# A nanobody against a loop-rich surface of a glycosyl transferase

A site made mostly of loops poses a mixed chemical problem: nonpolar side chains lie among charges and exposed backbone groups, and a binder must cover the former without burying the latter unpaired. Here the site belongs to a glycosyl transferase from Hyphomicrobiales, and the binder is a nanobody. Every structure is predicted and every binding outcome is inferred from those predictions, with nothing measured.

Target sequence: MPLTMRASWRERAVSKAPRFNLTACAIFREEAPFLAEWIRFHQSVGFEHFYLYNNFSTDDFKTVLEPFIQQGLVTLVDWPRPVGQLSAYKDCIRRHWREALWIGLFDIDEFLFAPDGRDVRSVLNAYRDLPGVCVWQAFYGSSGHVERPKGPLVEAYTMRAGPDITTAKTIVNPRMVYKPGVHLSKFLSGEAMDTHRRIIVPGMPPKLDILRINHYWSRSLADLDQKIRRGDASTSAPRDRDWHFDFESKLNVERDEAILKAMRRAG

Starting nanobody: QLQLVESGGGLVQAGGSMRLSCAASGSVSGYVVGWHRQAPGKQRELVAAIRGGGTYYDDSVKGRFTISRDNTKNTVYLQMNSLKVEDTAVYYCARWGEDDPLTAYWGQGTQVTVSS

The two are predicted to dock like this:
């Protein structure tokens, strides 16, 4: 059975207003310190619900998420699967495609917004003919913070990589998804496109003007070191530490406070 | 292991046309497949790509170059018209991984030289 396909019924369901316009799905591990800011920020830019998949966390994430669960803002699923990101996306789409117009498939260290301060739902109205909207990333480094700074993440990490270091994540119409991907999903028809209606290919110049993601890739250097020590589910190579710190050294070349400007404009 | 073999390069006068071919040892349908070029002393740059029914062209080649594919032959083409001296480069065919934009399979490249 297709993930989202019930031919005649799905077509009729599309004609009805879903419970939510814009939602997000994310898998996470050891993110308790970061979850609350991520949820509140995305709520402030138009996200109405969050499908969160716990993947082997041992920290205090349940205590952090409890108030959001009680508000009906968060659906929490325990997901103890070793390579669980794509299967979590599949589960989310299968269970919730009727209730969401859009599901953003992105991570807890990724902050999605419109630089002009508009509600993301308003921006997405221009793209309802697409099966998905791809959003380009600006990669942020530690901004020189060795230890995790107090206060909001978005205020602390202000240094980013140049445009050559980029990728994209996709906000999908869950009714159209044939096979979800981390960056690029496959659809029953058509292609996801960026906000300039281009297909996403590796190496193309990003467009960060209408929608963008700030990808706080390292956070503090201490946070990066802890991430490396936890290991990569796909690899366990010791040389990953040298690679990670070398990569981080490239992420602190340009000051970019667009997210703070967008927050003030939304005001 | 996927193999990509470019052909069709050579010497052409400015204003001329040339068609590059990229024969793949496996499927190109459903993947991002594209052409990059590297001029002497410059970094490799994306020229054109195709995925499903969508295409991408670098601004420097829009209106002059056309990417296409033949899924029955597992072959990707780059039709280059109105060639300029600035188009001189080694042209590489690439196919990206299904869900990993950081992993690509590259051909060995074919030289295109545009003379004035």
């Amino acid at each position: 059975m297709p993930l989202t396909m019930r031919a005649s019924w799905r077509e009729r369901a599309v004609s009805k207003a879903p419970r939510f316009n814009l939602t997000a799905c994310a898998i996470f591990r050891e993110e308790a310190p970061f979850l609350a800011e991520w949820i509140r920020f995305h709520q402030s830019v138009g996200f109405e619900h969050f499908y969160l998949y716990n993947n082997f966390s041992t920290d205090d994430f349940k205590t952090v998420l409890e108030p959001f669960i009680q508000q009906g803002l968060v659906t929490l699923v325990d997901w103890p699967r070793p390579v669980g990101q794509l299967s979590a996306y599949k589960d989310c789409i299968r269970r919730h495609w009727r209730e969401a117009l859009w599901i953003g498939l992105f991570d807890i260290d990724e902050f999605l917004f419109a630089p002009d301060g508009r509600d993301v739902r308003s921006v997405l109205n221009a793209y309802r003919d697409l099966p998905g909207v791809c959003v380009w990333q600006a990669f942020y480094g530690s901004s020189g913070h060795v230890e995790r700074p107090k206060g909001p993440l978005v205020e602390a990490y202000t240094m980013r990589a140049g445009p050559d270091i980029t990728t994209a994540k996709t906000i999908v119409n869950p009714r159209m998804v044939y096979k979800p991907g981390v960056h690029l999903s496959k659809f029953l028809s058509g292609e996801a496109m960026d906000t300039h209606r281009r297909i996403i290919v590796p190496g193309m110049p990003p467009k960060l003007d209408i929608l963008r993601i700030n990808h706080y890739w390292s956070r503090s250097l201490a946070d990066l070191d802890q991430k490396i020590r936890r290991g990569d589910a796909s690899t366990s190579a010791p040389r990953d530490r040298d690679w990670h710190f070398d990569f981080e050294s490239k992420l602190n070349v340009e000051r970019d406070e667009a997210i703070l400007k967008a927050m003030r404009r939304a005001g | 292991q996927l193999q990509l073999v470019e052909s069709g390069g050579g010497l052409v006068q400015a204003g001329g046309s040339m068609r590059l071919s990229c024969a793949a040892s496996g499927s190109v349908s459903g993947y991002v497949v594209g052409w990059h070029r590297q001029a002497p002393g410059k970094q490799r740059e994306l020229v054109a790509a195709i995925r499903g029914g969508g295409t991408y062209y670098d601004d420097s080649v829009k209106g002059r170059f056309t990417i296409s594919r033949d899924n029955t032959k597992n072959t990707v083409y780059l039709q280059m018209n109105s060639l300029k001296v600035e188009d001189t480069a080694v042209y590489y065919c690439a196919r990206w991984g299904e869900d990993d934009p950081l992993t690509a399979y590259w051909g060995q490249g074919t030289q295109v030289t545009v003379s004035s």

Numbering is sequential along each chain and follows no antibody scheme. Mutations are always in the nanobody, and target residues are labelled as such. Each design is compared with the template, the best design so far.

## The CDR2 face and the acidic part of CDR3

A49N puts an amide in place of a CDR2 alanine that rests against target V201. The design comes out behind in the prediction and is set aside. It has no reliable pose, but a larger, polar side chain plausibly fits poorly against a valine.

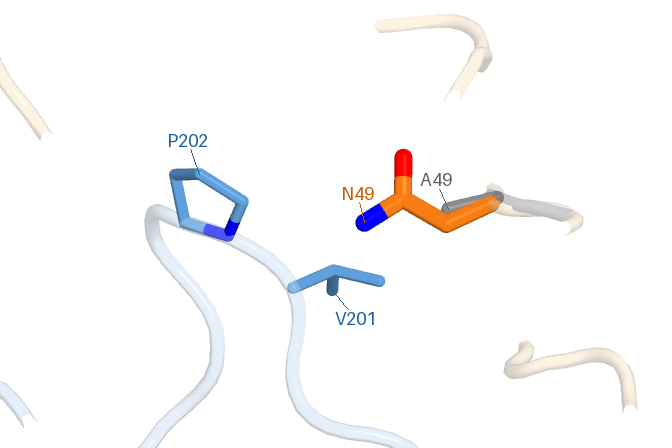
A49N near target V201 and P202, with the variant laid onto the template's pose, the old side chain in gray, the new one in orange and target residues in blue. Each close-up shows one of several predicted models, with close polar atoms joined by dashes; a bond that most other predictions lack is treated as absent in the text.

E98R reverses the charge of a CDR3 glutamate that forms salt bridges with target K179 and K186 and lies against the latter. The prediction is essentially unchanged, and E98 stays. The variant cannot be placed with confidence, so contacts do not explain why a positive charge near these lysines has no evident cost.

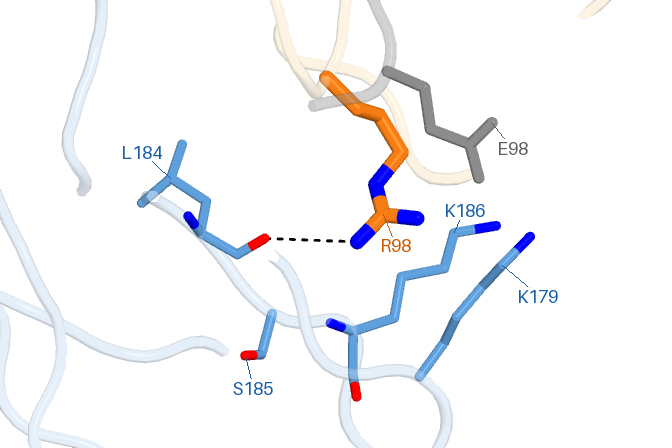
E98R with target K179, L184, S185 and K186.

R51F+D99Y exchanges two charged residues for aromatics. In CDR2, R51 leans on target L184 and pairs with target E191, while D99 in CDR3 touches target G181 and hydrogen-bonds to the backbone of target V182. The result is a predicted loss, and neither mutation is kept. Removing those polar interactions may be responsible, though the pose is uncertain and the two effects cannot be separated.

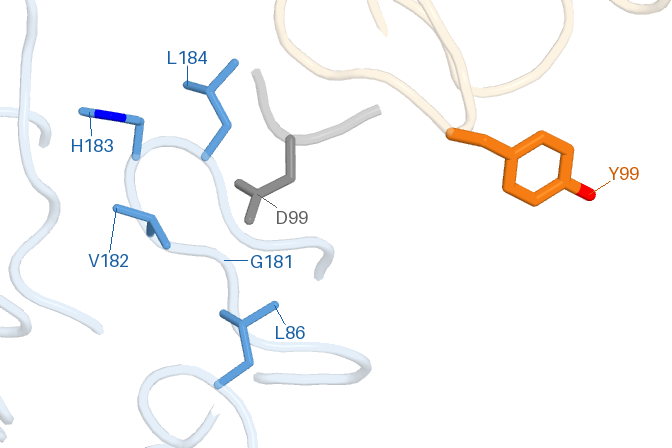
D99Y near target L86 and G181 to L184, with the variant laid onto the template's pose.

## Positions around the rim

G30Y adds a ring at a CDR1 glycine that has no consistent contact with the target. The design draws level in the prediction, leaving the template as it is. No dependable pose shows whether the tyrosine finds a partner.

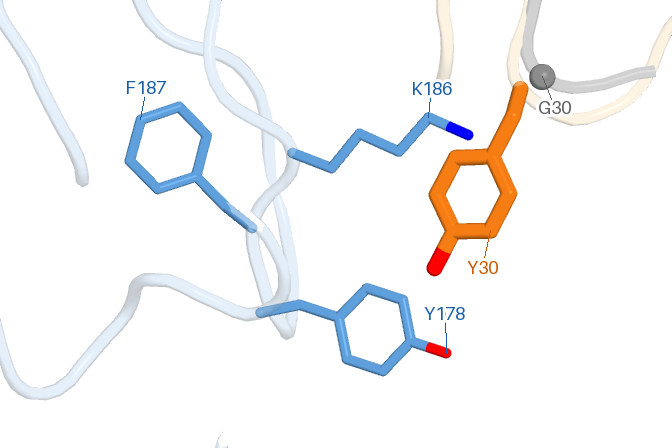
G30Y with target Y178, K186 and F187.

T55W+D99Y enlarges a CDR2 threonine that grazes target I199, and again replaces the aspartate at target G181 and V182. The pair is predicted to be tolerated, without benefit, and is not carried forward. Its pose is unresolved. Because D99Y appears here with no net penalty, suspicion for the earlier loss shifts toward R51F, although neither design isolates it.

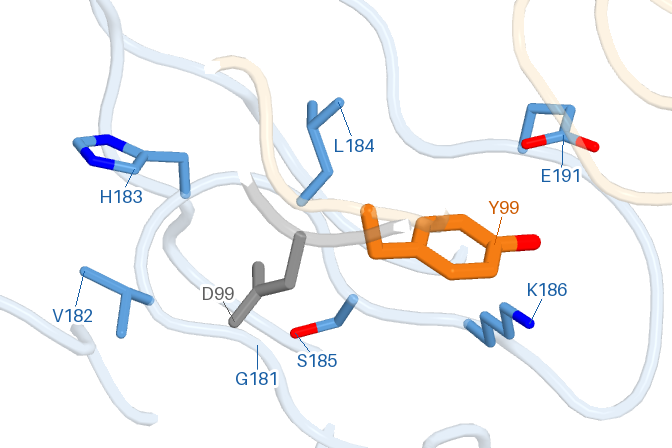
D99Y near target G181 to K186 and E191, with the variant superimposed on the template's pose.

P101F replaces a CDR3 proline that only brushes target T167, H183 and P202. The predicted gain is large, and this design becomes the template. F101 packs against target H183, L184, I200 and P202. The ring probably fills a mostly nonpolar patch that proline is too short to cover, shielding it from water. Freeing the backbone from proline's constraint may also help.

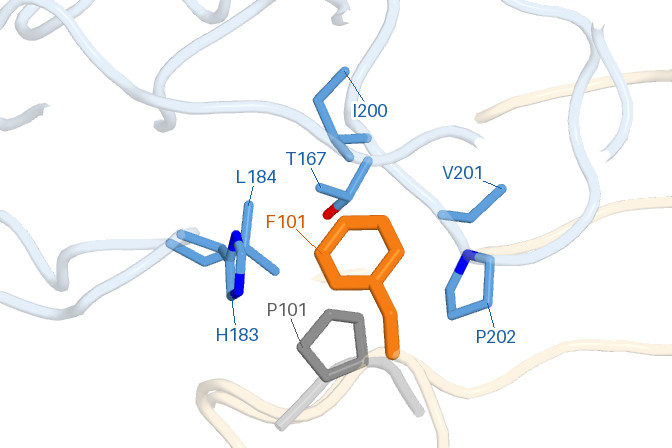
P101F among target T167, H183, L184 and I200 to P202.

G53K+L102K introduces lysines at a CDR2 glycine in faint contact with target E191 and a CDR3 leucine with no regular target partner. The design comes out ahead in the prediction, and both mutations join the template. Neither lysine makes a steady contact with the target, so direct contacts do not explain the gain. Longer-range electrostatics or altered loop preferences could contribute, and neither mutation can be credited alone.

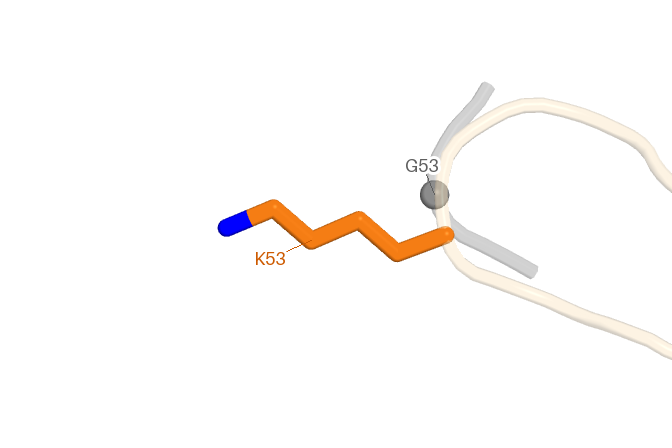
G53K, with no target residue near enough to be drawn.

## CDR3 and the surface around target P202

G54A+F101R adds a methyl to a CDR2 glycine that skims target I199, and replaces the ring that in this template contacts target T167, H183, L184, I200 and P202. The combination is predicted to be severely damaging and is dropped. A54 makes only glancing contact with target E191, M193 and I199. R101 lies against target H183 and hydrogen-bonds to it, but the ring's other contacts disappear, and binder D99 loses contacts with target G181 and V182. A charged group on a nonpolar patch is the likely problem, though A54 may share the blame.

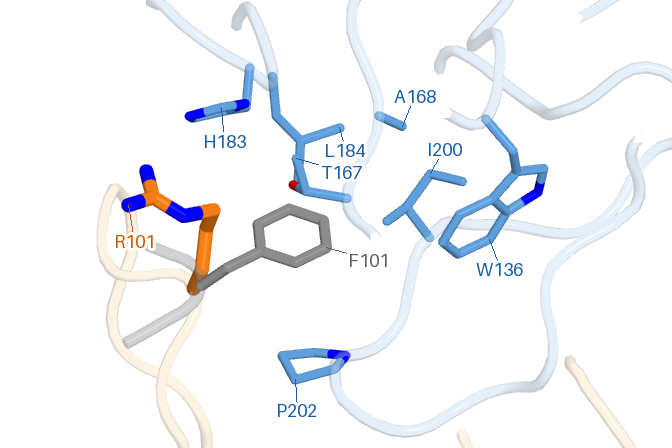
F101R with target residues including T167, H183, L184, I200 and P202.

W96L shrinks a CDR3 tryptophan that covers target V201 and P202. This is predicted to impair binding, so W96 remains. Of that pair, leucine reaches only P202. Binder D100 gains contact with target L184, but binder E98 no longer packs against target K186, and binder D99 loses its contact with target G181 and its hydrogen bond to target V182. The broad indole seems both to cover the target and to position the rest of CDR3.

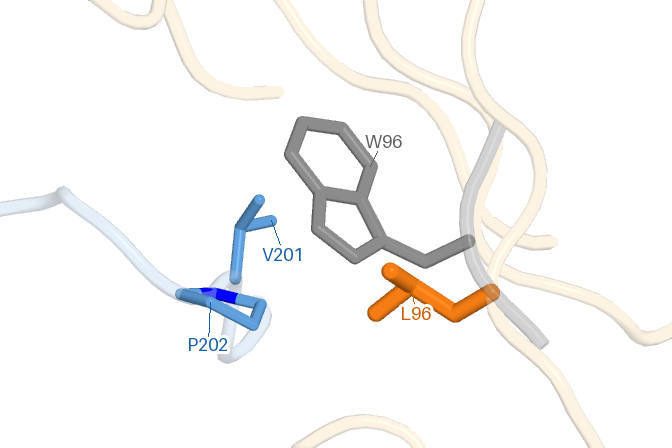
W96L beside target V201 and P202.

## CDR2 along target E191 and I199

R51T shortens the arginine that lies against target E191 and forms a salt bridge with it. The design falls behind in the prediction, and R51 is retained. Threonine only grazes target E191, I199 and V201. Other contacts rearrange: binder K53 meets target E191, for example, while binder E98 loses its salt bridge to target K179. Arginine's reach and charge probably both matter, which also fits the result for R51F+D99Y.

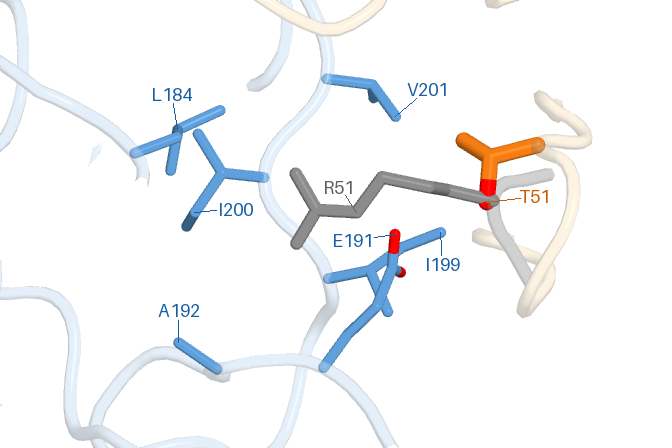
R51T with target L184, E191, A192 and I199 to V201.

I50P places proline at a CDR2 position whose isoleucine hardly touches target I199. A large predicted loss follows, and the template stands. P50 brushes target V201 and binder R51 gains contact with target I199, but binder V32 and A49 both come away from target V201, and binder Y56 from target R198. Proline lacks an amide hydrogen and restricts the backbone, so it likely distorts the strand that supports this face.

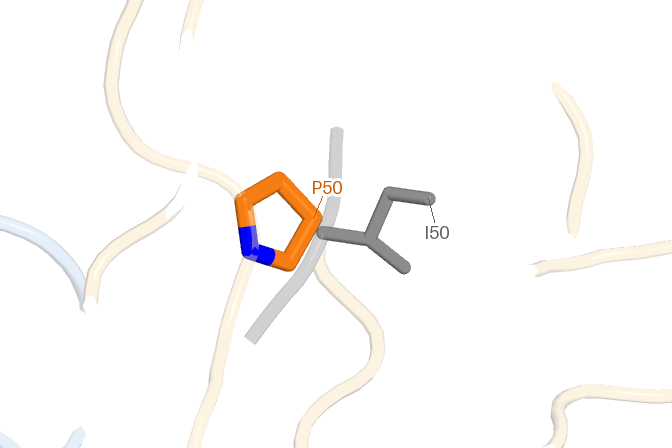
I50P, with the earlier binder laid onto the new pose and no target residue close enough to draw.

Y56V trims a CDR2 tyrosine that lies against target R198 and M204. The mutation is predicted to be damaging and is not adopted. Valine keeps target R198 and picks up target I199 and V201, but misses target M204. The new contacts apparently do not make up for a flat ring that extends to the methionine.

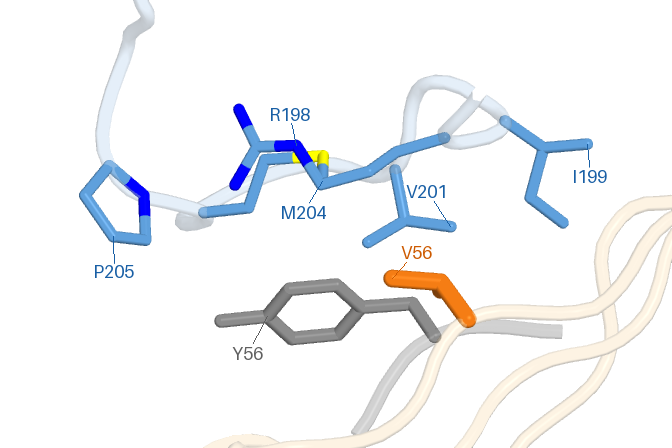
Y56V with target R198, I199, V201, M204 and P205.

T55W, this time alone, replaces the threonine at the edge of target I199. It comes out behind in the prediction, so T55 stays. The indole makes only marginal contact with target R198 and I199, adding bulk with little packing. That does not fully explain the loss, and the neutral result alongside D99Y on the starting template suggests that the cost depends on context.

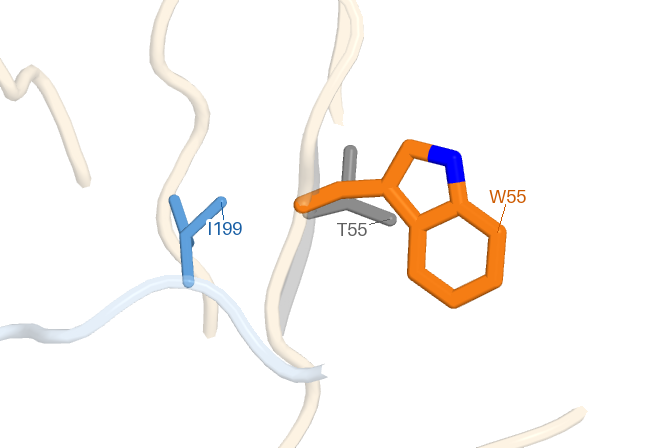
T55W next to target I199.

## The target loops carrying L184 and V201

D99V removes a CDR3 carboxylate that now sits against target G181 and V182 and hydrogen-bonds to the backbone of target V182, H183 and L184. The swap is predicted to be tolerated, with no clear change, and the template keeps D99. V99 packs against target K179, G181, L184 and S185, and its own backbone hydrogen-bonds to that of target L184. This alternative grip may offset the interactions given up.

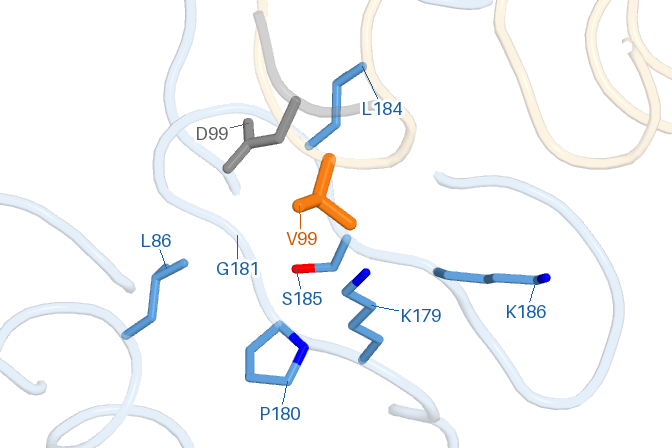
D99V with target residues including K179, G181, L184 and S185.

T55L+F101L puts leucine in place of both the threonine bordering target I199 and the ring spanning target T167, H183, L184, I200 and P202. Together they are predicted to impair binding, and both are discarded. L55 still only skims target I199, while L101 holds just target L184 and P202. A smaller nonpolar side chain probably underfills the patch, but a cost from position 55 cannot be excluded.

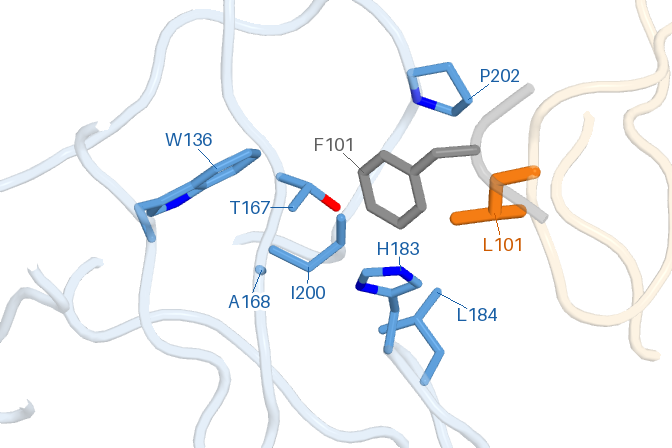
F101L with target residues including T167, H183, L184, I200 and P202.

V32T swaps a methyl for a hydroxyl on a CDR1 valine that touches target V201. The mutation is predicted to be advantageous and enters the template. T32 has nearly the same shape and the same partner, so the contacts leave the gain unexplained. The hydroxyl may suit a partly solvated position.

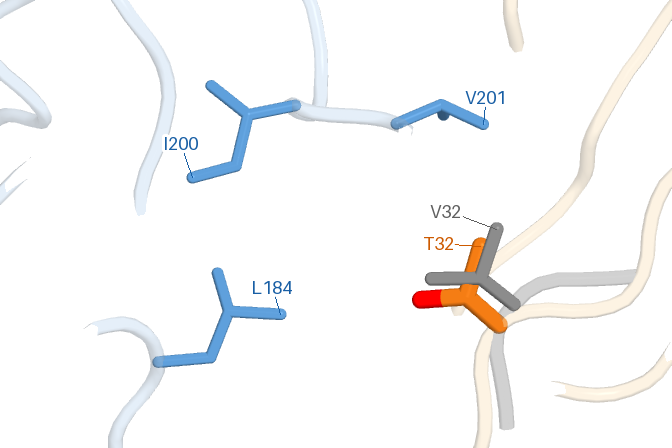
V32T near target L184, I200 and V201.

F101Y adds a hydroxyl to the ring that contacts target T167, H183, L184, I200 and P202. The outcome is a predicted loss, and F101 is kept. Tyrosine retains these partners except target T167. Elsewhere, binder R51 loses contact with target L184, and binder D99 loses its packing against target G181 and its hydrogen bond to target V182. The longer, polar tip may be hard to accommodate, nudging neighbouring contacts out of place.

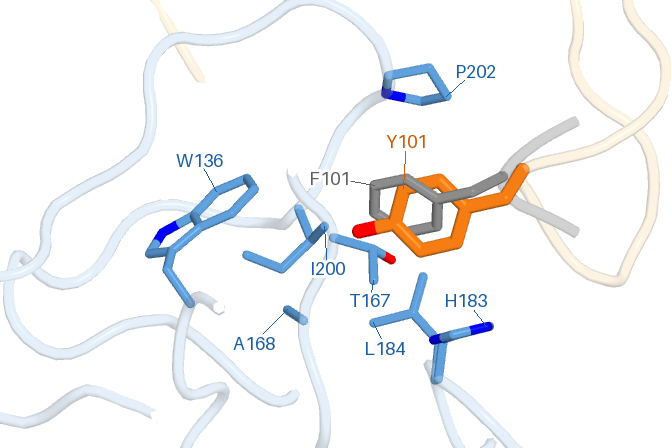
F101Y with target residues including W136, T167, H183, L184, I200 and P202.

## The interface as a whole

The best design in the series is V32T+G53K+P101F+L102K. It comes out far ahead of the starting nanobody in the prediction, and its interface is modelled with confidence.

Its sequence: QLQLVESGGGLVQAGGSMRLSCAASGSVSGYTVGWHRQAPGKQRELVAAIRGKGTYYDDSVKGRFTISRDNTKNTVYLQMNSLKVEDTAVYYCARWGEDDFKTAYWGQGTQVTVSS

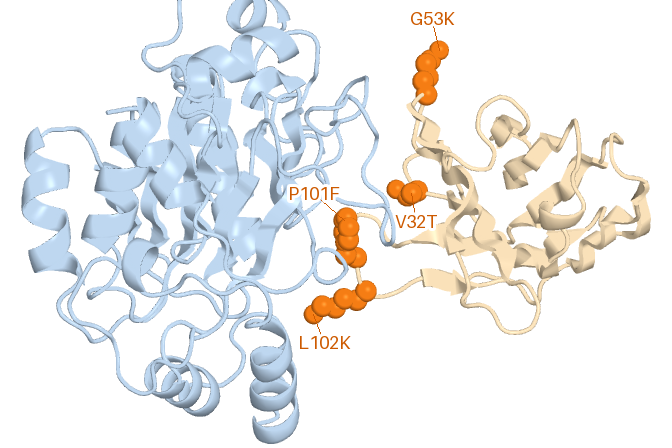
The whole final complex, with the target in pale blue, the nanobody in pale orange and the side chains that differ from the start as orange spheres.

Above all, the predictions favor a large nonpolar ring at binder position 101, over target T167, H183, L184, I200 and P202. Phenylalanine ranks above proline and tyrosine, and the double mutants carrying leucine or arginine there also fall behind. Next to this patch, the target stretch from V201 to M204 is covered by binder T32, L46, A49, Y56 and W96. Small side chains are favored at 32 and 49, with threonine ahead of valine and alanine ahead of asparagine, while broad aromatics are favored at 56 and 96.

Among the polar contacts, binder R51 opposite target E191 has the clearest support. Binder E98 and D99 engage the target's lysines and loop backbone in the model, but neither appears indispensable: valine is tolerated at 99, as is arginine at 98 on the starting template. Binder K53 and K102 are favored as a pair, without steady contacts of their own.

The predictions argue against proline at binder position 50, tryptophan at 55 in the improved template, small aliphatic replacements at 56 or 96, and a charged or polar tip at 101.